# Mutating a minibinder against a scorpion phospholipase A2

The starting design is a 64-residue minibinder, a loop followed by two helices, that the prediction cannot place reliably on its target, phospholipase A2 from Buthidae scorpions. All structures and changes in binding here are computed, and none has been checked by experiment.

Target sequence: MISIIKNNIFQLLLLFTWHQMYEFRTIDRTKRSLIDLAEMVEITTGRNGTDFVPYGNWCGIGGSGKAIDAIDNCCRRHDICYLDKIGKECNSIFSLYVANYKWSSEGGKVFCSMEDRNSCGRATCACDREVVICLAKNIGEYREEHRYVRSALDT

Starting binder: FFMNIKNFNKEQYKEFIGILREIIQDIIEESEEGGDDMSDNDKKLIEYLKRVIPELEEEIKKMQ

Co-folded model of the target and the binder:
């Protein structure tokens, strides 16, 4: 006879083990650094991360030309930070976009984990932390009219 | 346009598009698993990425 015990503890244990298997698969398919970056922006600036995509000439995917304000220059410096890691800690630009790194937040501040697992992940986190500090510092310069100054391609 | 991706070849553009699609899917799956409504930030990020992808596909078409 199969004893089917319908109680909350067994149901929770089964759901918990299934949830751990799914989290294990999700961890393998990983939260991308772009997702982490958007969360960091919200934590440090209080603004929706998409308030910066697009923004100026540099905030968002791609970028060129002169930075139009201090916020835009933060994004320009972030792009340069990423490019500087290619051929060093990271094998390609795609490694940076999909990097899996550990980070935490407290009191509106972002911290990168010092774990010795992945030098590209640590480098990506450092670039991401640097840009959100820059954005938070300059957030008072945010101008809605600076969002859509690029070609229609980005709107 | 895309200074950081300006020198991508056709295969690098295809790989980048694939990555953007995976990010969209990860956001959707995370929302469904969490049981919470998708955040406004996540919705707007998905909308942005969905606009970018066709434009990257157009760049591929320009390449021979």
């Amino acid at each position: 006879m199969i004893s089917i015990i319908k109680n909350n503890i067994f149901q929770l244990l089964l759901l918990f083990t299934w949830h751990q298997m799914y989290e294990f698969r999700t961890i393998d398919r990983t939260k991308r650094s772009l997702i982490d970056l958007a969360e960091m922006v919200e934590i440090t600036t209080g603004r929706n991360g998409t308030d910066f995509v697009p923004y100026g000439n540099w905030c968002g995917i791609g970028g060129s030309g002169k930075a139009i304000d201090a916020i835009d220059n933060c994004c320009r410096r972030h792009d340069i930070c990423y490019l500087d890691k290619i051929g060093k800690e990271c094998n390609s630009i795609f490694s940076l976009y999909v990097a899996n790194y550990k980070w935490s937040s407290e009191g509106g501040k972002v911290f990168c984990s010092m774990e010795d697992r992945n030098s590209c992940g640590r480098a990506t986190c450092a670039c991401d932390r640097e840009v959100v500090i820059c954005l938070a510092k300059n957030i008072g310069e945010y101008r809605e009219e600076h969002r859509y100054v690029r070609s229609a391609l980005d709107t | 346009f895309f200074m950081n991706i300006k020198n991508f070849n056709k295969e690098q553009y295809k790989e980048f598009i694939g990555i953007l699609r995976e990010i969209i899917q990860d956001i959707i799956e995370e929302s469904e698993e969490g049981g919470d409504d998708m955040s406004d930030n996540d919705k707007k990020l998905i909308e942005y990425l969905k606009r970018v992808i066709p434009e990257l596909e157009e760049e591929i078409k320009k390449m021979q």

## 1. What do M3V and I46A do?

The mutant outperforms the starting design in silico and becomes the running best. It now sits in a defined position, with binder Val3 against target Asp79, Leu83 and Ile93 and its backbone hydrogen-bonded to Tyr97. Ala46, in the binder's second helix, makes no lasting contact. Valine may fit this largely nonpolar patch better than methionine, but either mutation could be responsible.

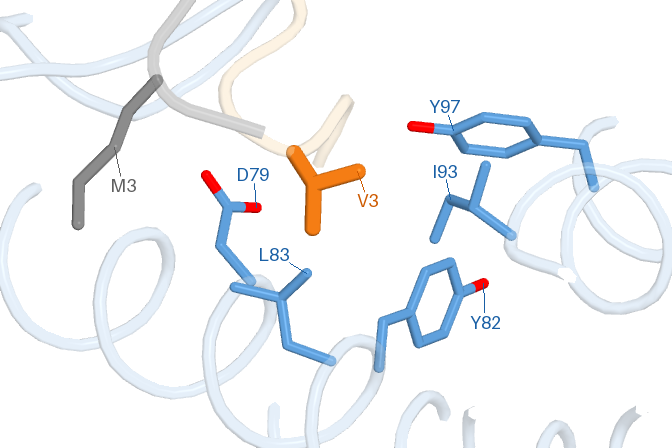
M3V near target Asp79, Leu83, Ile93 and Tyr97, with the old binder overlaid on the new pose, the old side chain gray, the new orange and target residues blue. In every panel, a dashed line is a polar contact in that particular model; a bond that most other predictions lack is treated as absent in the text.

## 2. How does F8M fare?

It underperforms in silico and is dropped. Phe8, in the binder's loop, lies against target Ile93 and Phe94; with methionine, the binder's placement becomes uncertain. An aromatic ring probably suits this patch better than a flexible chain.

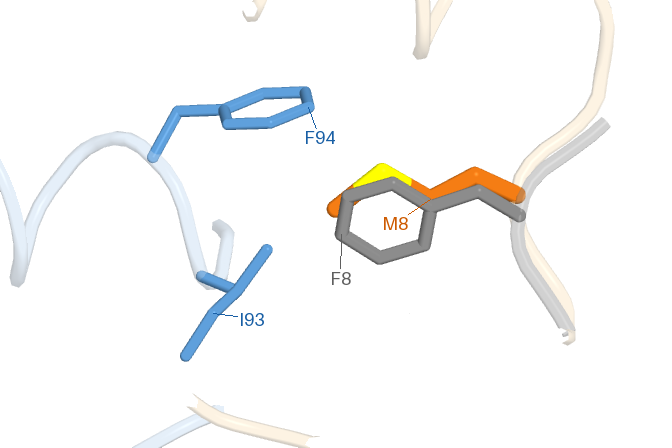
F8M beside target Ile93 and Phe94.

## 3. Does E59D make a difference?

The mutant ties with the running best in silico and is not kept. Shortening this second-helix side chain removes its contact with target Leu153, and binder Phe1 loses target Leu135. Neither contact seems essential.

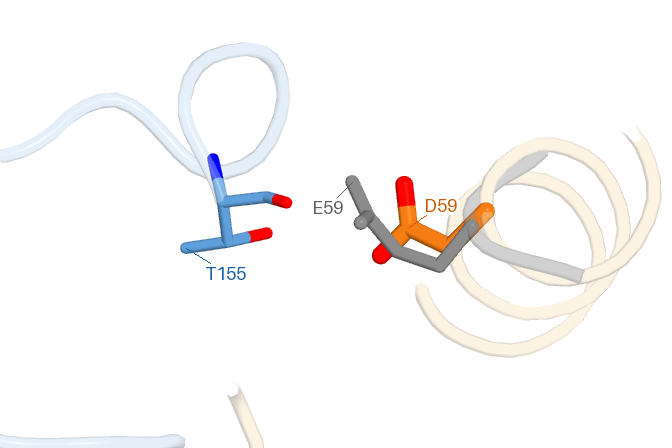
E59D near target Thr155, with the old binder overlaid on the new pose.

## 4. What about E15A, L20Q and E30L?

Together they underperform badly in silico and are discarded. Before, the binder's first helix sets Glu15 against target Phe94, Leu20 lightly against Leu34, and Glu30 in a salt bridge with Lys31. Afterward, no reliable arrangement emerges. Losing the charge pair or making a hydrophobic helix position polar could each contribute.

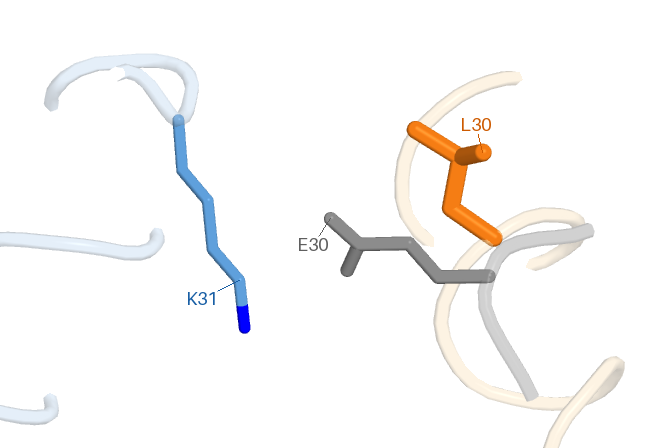
E30L near target Lys31, with the mutant overlaid on the earlier pose.

## 5. Where do E22D, E29D and K44G lead?

This mutant outperforms the running best in silico and replaces it. Binder residue 22 trades a salt bridge with target Arg32 for a glancing touch, residue 44 nearly lets go of target Thr50, and residue 29 stays out of contact. Binder Asp40 also loses its hydrogen bond to target Asn48. These losses do not explain the gain.

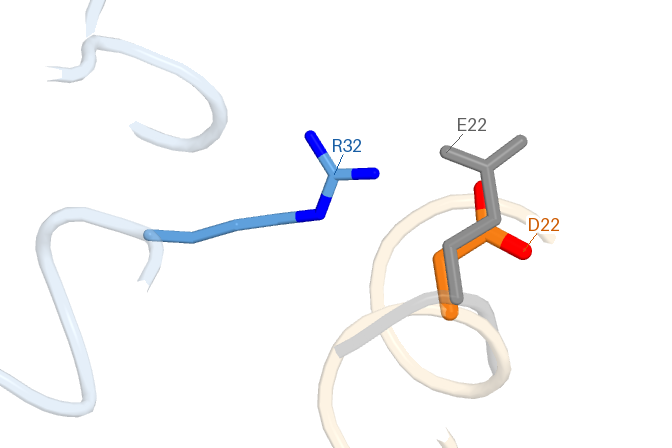
E22D beside target Arg32.

## 6. What comes of F8E, E30Q and D42S?

The trio underperforms in silico and is left behind. Binder Glu8 abandons target Ile93 and Phe94, Gln30 only grazes Lys31 where glutamate formed a salt bridge, and Ser42 loses a faint contact with Ile35. The lost ring and charge pair plausibly outweigh new contacts from binder Asn41 and Leu45.

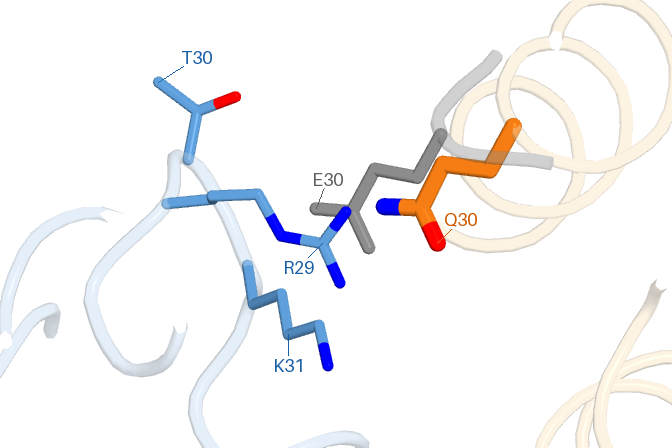
E30Q near target Arg29, Thr30 and Lys31.

## 7. How do F1L, E15Q and E59K compare?

Performance in silico is about unchanged, so the running best stays. Binder Phe1 nestles against target Leu37, Val53 and Cys75, with backbone hydrogen bonds to Trp58 and Asp79; leucine keeps none of this. Binder residues 15 and 59 retain their contacts, and Asn41 gains a hydrogen bond to target Glu42. The contacts leave it unclear why so large a loss is tolerated.

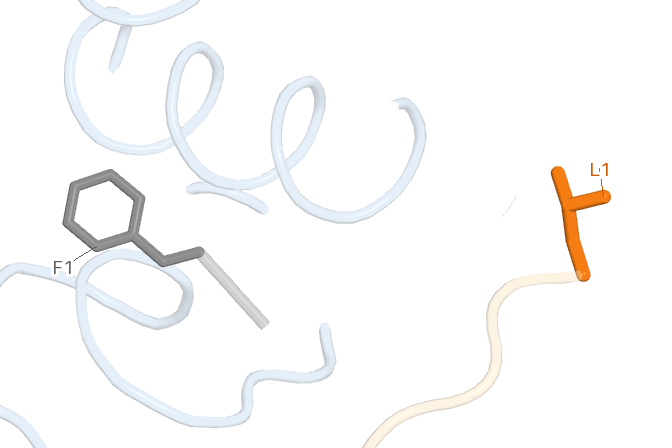
F1L, with the old binder overlaid on the new pose and no target residue close enough to draw.

## 8. What happens with E30D and Y48E?

The pair underperforms by a wide margin in silico and is rejected. The binder no longer settles in a dependable position. Previously, its Glu30 pairs with target Lys31, while its second-helix Tyr48 covers target Val53, Pro54 and Ile61 and hydrogen-bonds to the Ile61 backbone. Putting a charge on that nonpolar surface is the likelier cause, since Asp30 remains acidic.

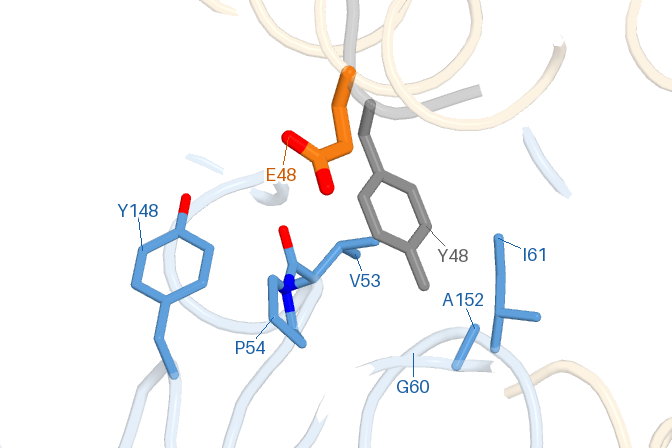
Y48E near target Val53, Pro54 and Ile61.

## 9. What is the effect of I23T and D26I?

They outperform the running best in silico, and both are carried forward. In the binder's first helix, Thr23 keeps isoleucine's contacts with target Leu34 and Ile35 but releases Arg32. Binder residue 26 exchanges its Arg32 salt bridge for packing against Lys31 and Ile35, while binder Glu30 gains a bridge to target Arg29. Nonpolar cover for Ile35 may help, though neither mutation is tested alone.

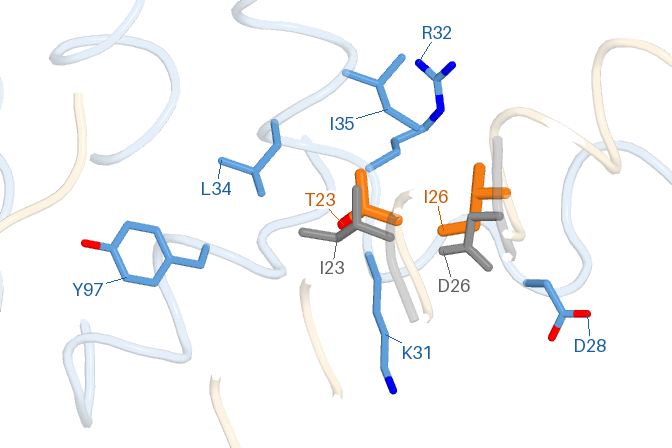
I23T and D26I near target Lys31, Arg32, Leu34 and Ile35.

## 10. How does F8I do?

It underperforms in silico and is set aside. Binder Ile8 fails to hold the phenylalanine's contact with target Phe94, and binder Phe1 loses backbone hydrogen bonds to target Gly60 and Asp79. As with methionine, hydrophobicity alone seems insufficient.

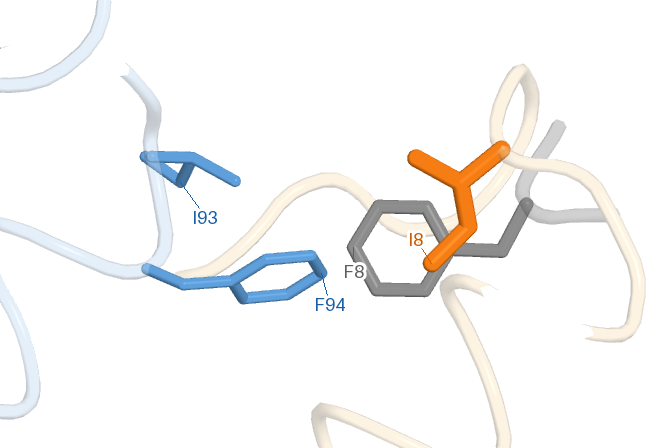
F8I beside target Ile93 and Phe94.

## 11. Does I26L change anything?

The mutant matches the running best in silico and is not adopted. Binder Leu26 still covers target Ile35, leaning on Arg32 instead of Lys31, so either aliphatic shape appears to serve. Elsewhere, binder Asp42 comes near the like-charged target Glu39.

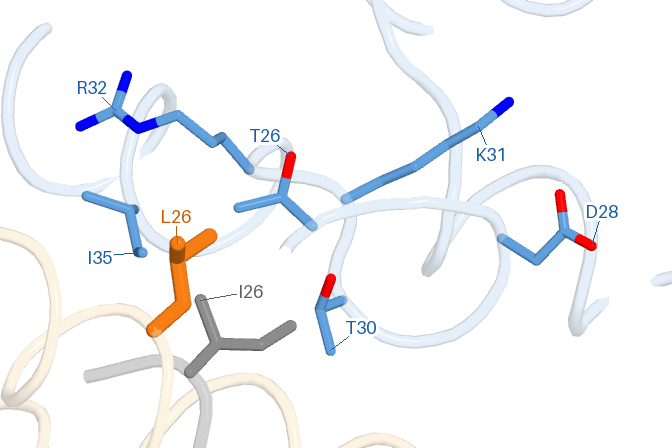
I26L near target Lys31, Arg32 and Ile35.

## 12. What follows from F1Y, F8Y and I19K?

This mutant underperforms severely in silico and is dropped. Binder Tyr1 leaves the pocket lined by target Leu37, Phe52, Val53, Cys75, Val131 and Leu135 for Ile80, and the backbone bonds from binder residues 1 and 2 to target Gly60 vanish. Binder Lys19 loses target Phe94 and Tyr97, whereas Tyr8 keeps Phe94. The displaced terminus and a charge beside aromatic rings are both plausible causes.

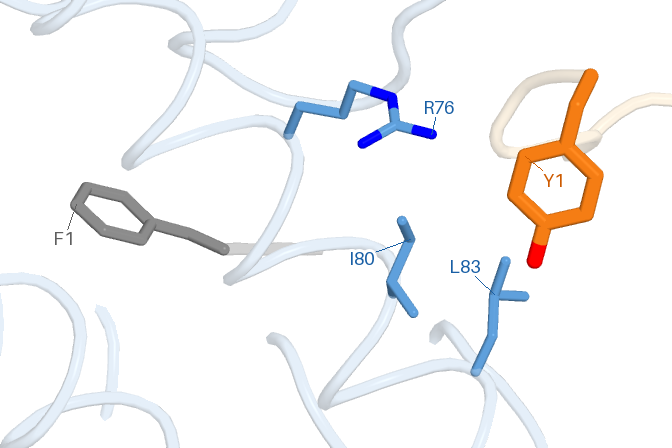
F1Y near target Arg76, Ile80 and Leu83, with the old binder overlaid on the new pose.

## 13. What do D22E, I26K and E30Q bring?

In silico they underperform, and the running best stands. Binder residue 22 moves its salt bridge from target Lys31 to Arg32. Binder Lys26 gives up target Ile35 and sits beside Arg32, while Gln30 forfeits bridges to Arg29 and Arg32. Making the binder more positive probably suits this basic stretch poorly.

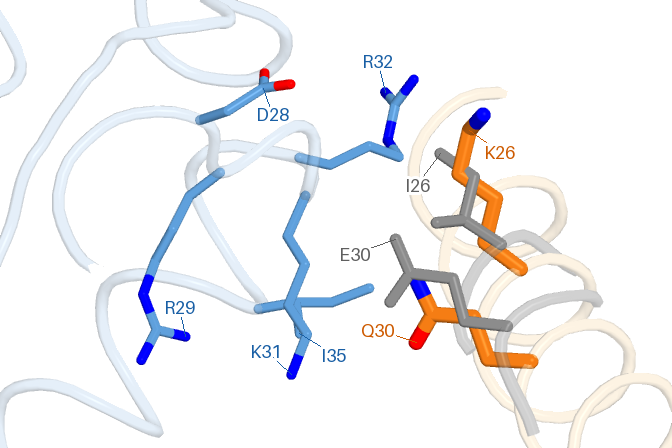
I26K and E30Q near target Arg29, Lys31, Arg32 and Ile35.

## 14. How do E33V and L49R turn out?

They underperform heavily in silico and are discarded. The binder's position becomes unresolved. Valine cannot reproduce binder Glu33's salt bridge with target Arg29. Binder Leu49 has no persistent target contact, so arginine there might instead disturb the binder's own fold.

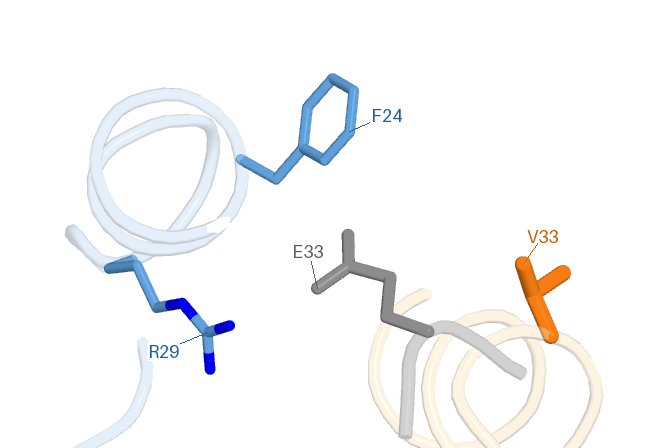
E33V near target Phe24 and Arg29, with the mutant overlaid on the earlier pose.

## 15. What about Q12V and E30Q?

The mutant underperforms sharply in silico and is not retained. Binder Val12 touches target Phe94 as glutamine does, but binder Phe8 loses that contact. Binder Gln30 merely brushes target Arg32, without the bridges to it and Arg29. Either loss could matter.

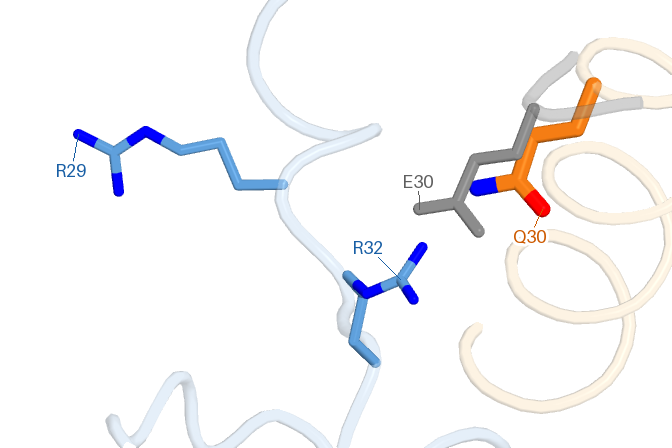
E30Q beside target Arg29 and Arg32.

## 16. How do F1Q, K6R and F8I perform?

They underperform in silico and are dropped. Binder Gln1 leaves the hydrophobic pocket and its backbone bonds, touching only target Trp58, and Ile8 scarcely reaches Phe94. Binder Arg6 gains a hydrogen bond to target Thr155's backbone, apparently too little compensation. F8I already underperforms alone, so the share due to F1Q is unknown.

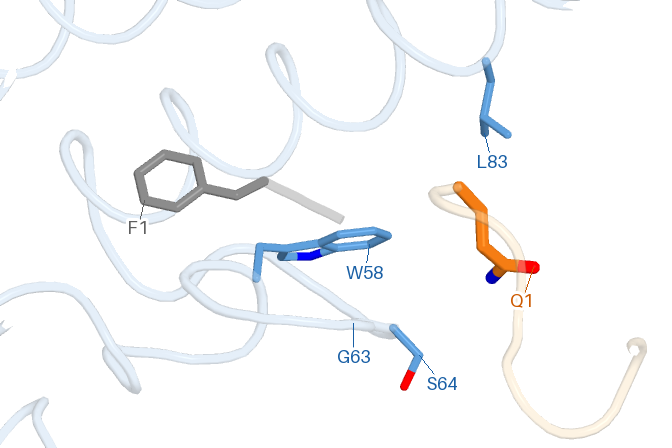
F1Q near target Trp58, Gly63 and Ser64, with the old binder overlaid on the new pose.

## 17. What does D42N do?

It outperforms the running best in silico and takes its place. In the binder's second helix, Asn42 keeps aspartate's light touch on target Ile35 and also skims Glu39. Removing a negative charge near that glutamate probably eases repulsion. Binder Ile5 and Ile26 also gain contacts with target Leu153 and Ile27, respectively, though binder Glu30 loses its bridge to Arg29.

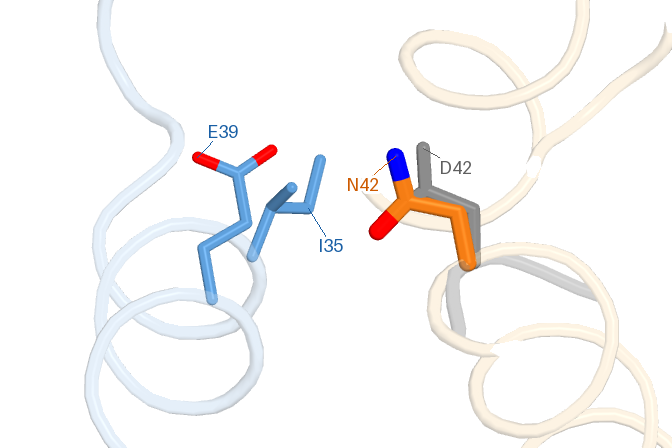
D42N beside target Ile35 and Glu39.

## 18. What results from F1Y and E55K?

The pair underperforms in silico and is not kept. Binder Tyr1 stays against target Leu37, Phe52 and Val53 but loses Cys75, His78, Val131, Leu135 and the backbone bonds to Trp58 and Gly60. Binder residue 55 touches target Leu153 with either charge. Tyrosine's hydroxyl may fit the pocket poorly, although the charge reversal could contribute.

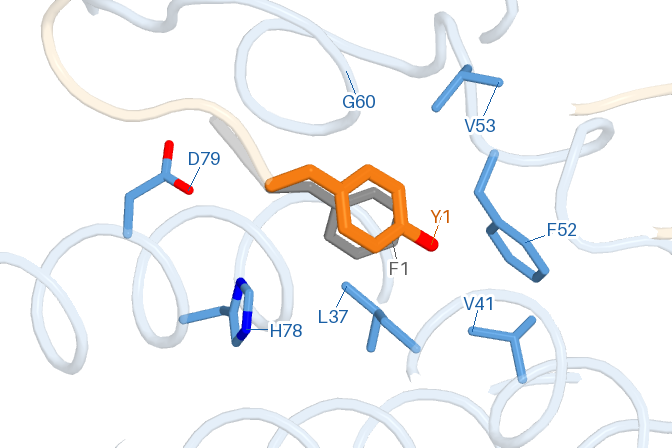
F1Y near target Leu37, Phe52, Val53 and Asp79.

## 19. How do I5M, E30D and E55M fare?

They come out level in silico, leaving the running best in place. Binder Met5 keeps target Ile61 but loses Leu153, while Met55 retains Leu153 and adds Ala152. Binder Asp30 bridges target Arg29 as well as Arg32, suggesting that either acid works here. Losses elsewhere, including binder Tyr48's packing against target Ile61, may offset these gains.

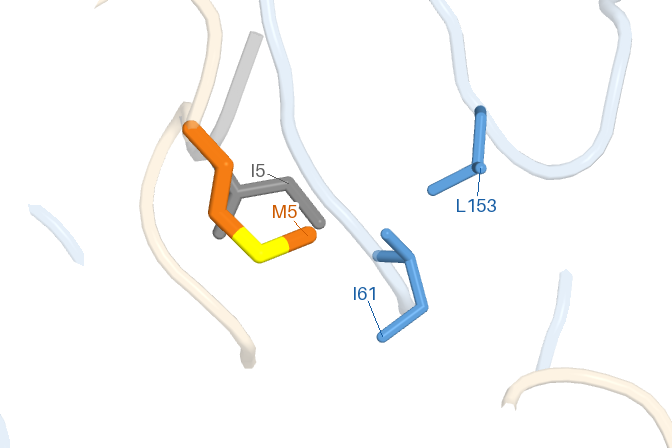
I5M beside target Ile61 and Leu153.

## What does this target want from a binder?

The overall best is mutant 17, carrying M3V, E22D, I23T, D26I, E29D, D42N, K44G and I46A. It far outperforms the starting design in silico, and its interface is predicted with confidence.

Final binder: FFVNIKNFNKEQYKEFIGILRDTIQIIIDESEEGGDDMSDNNKGLAEYLKRVIPELEEEIKKMQ

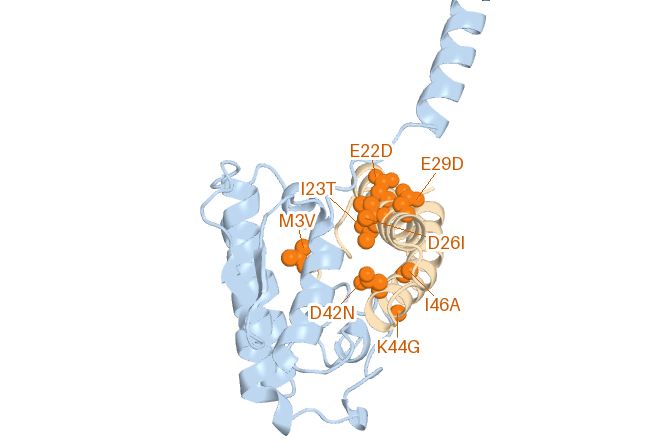
The final complex, with the target pale blue, the binder pale orange and side chains that differ from the start as orange spheres.

The predictions favor a hydrophobic opening loop on the binder. Phe1 fills the pocket around target Leu37 and Phe52, Phe2 lies against Leu34 and Tyr97 with backbone bonds to Gly60 and Gly62, and Val3 meets Leu83 and Ile93. Phe8, against target Phe94, has the most direct support from single mutations. The case for Phe1 is weaker, since one leucine mutant holds level.

On the binder's helices, they favor nonpolar Ile19 by target Phe94 and Val98, isoleucine or leucine at 26 over Ile35, and aromatic Tyr48 by Val53 and Ile61. Acids at binder positions 30 and 33 suit target Arg32 and Arg29, while neutral Asn42 suits the neighborhood of Glu39. Much of this rests on combined mutations.

The predictions argue against removing the ring at binder position 8 and, more tentatively, against polar side chains at 1, charges at 19, 48 or 49, lysine at 26, and neutralizing 30 or 33.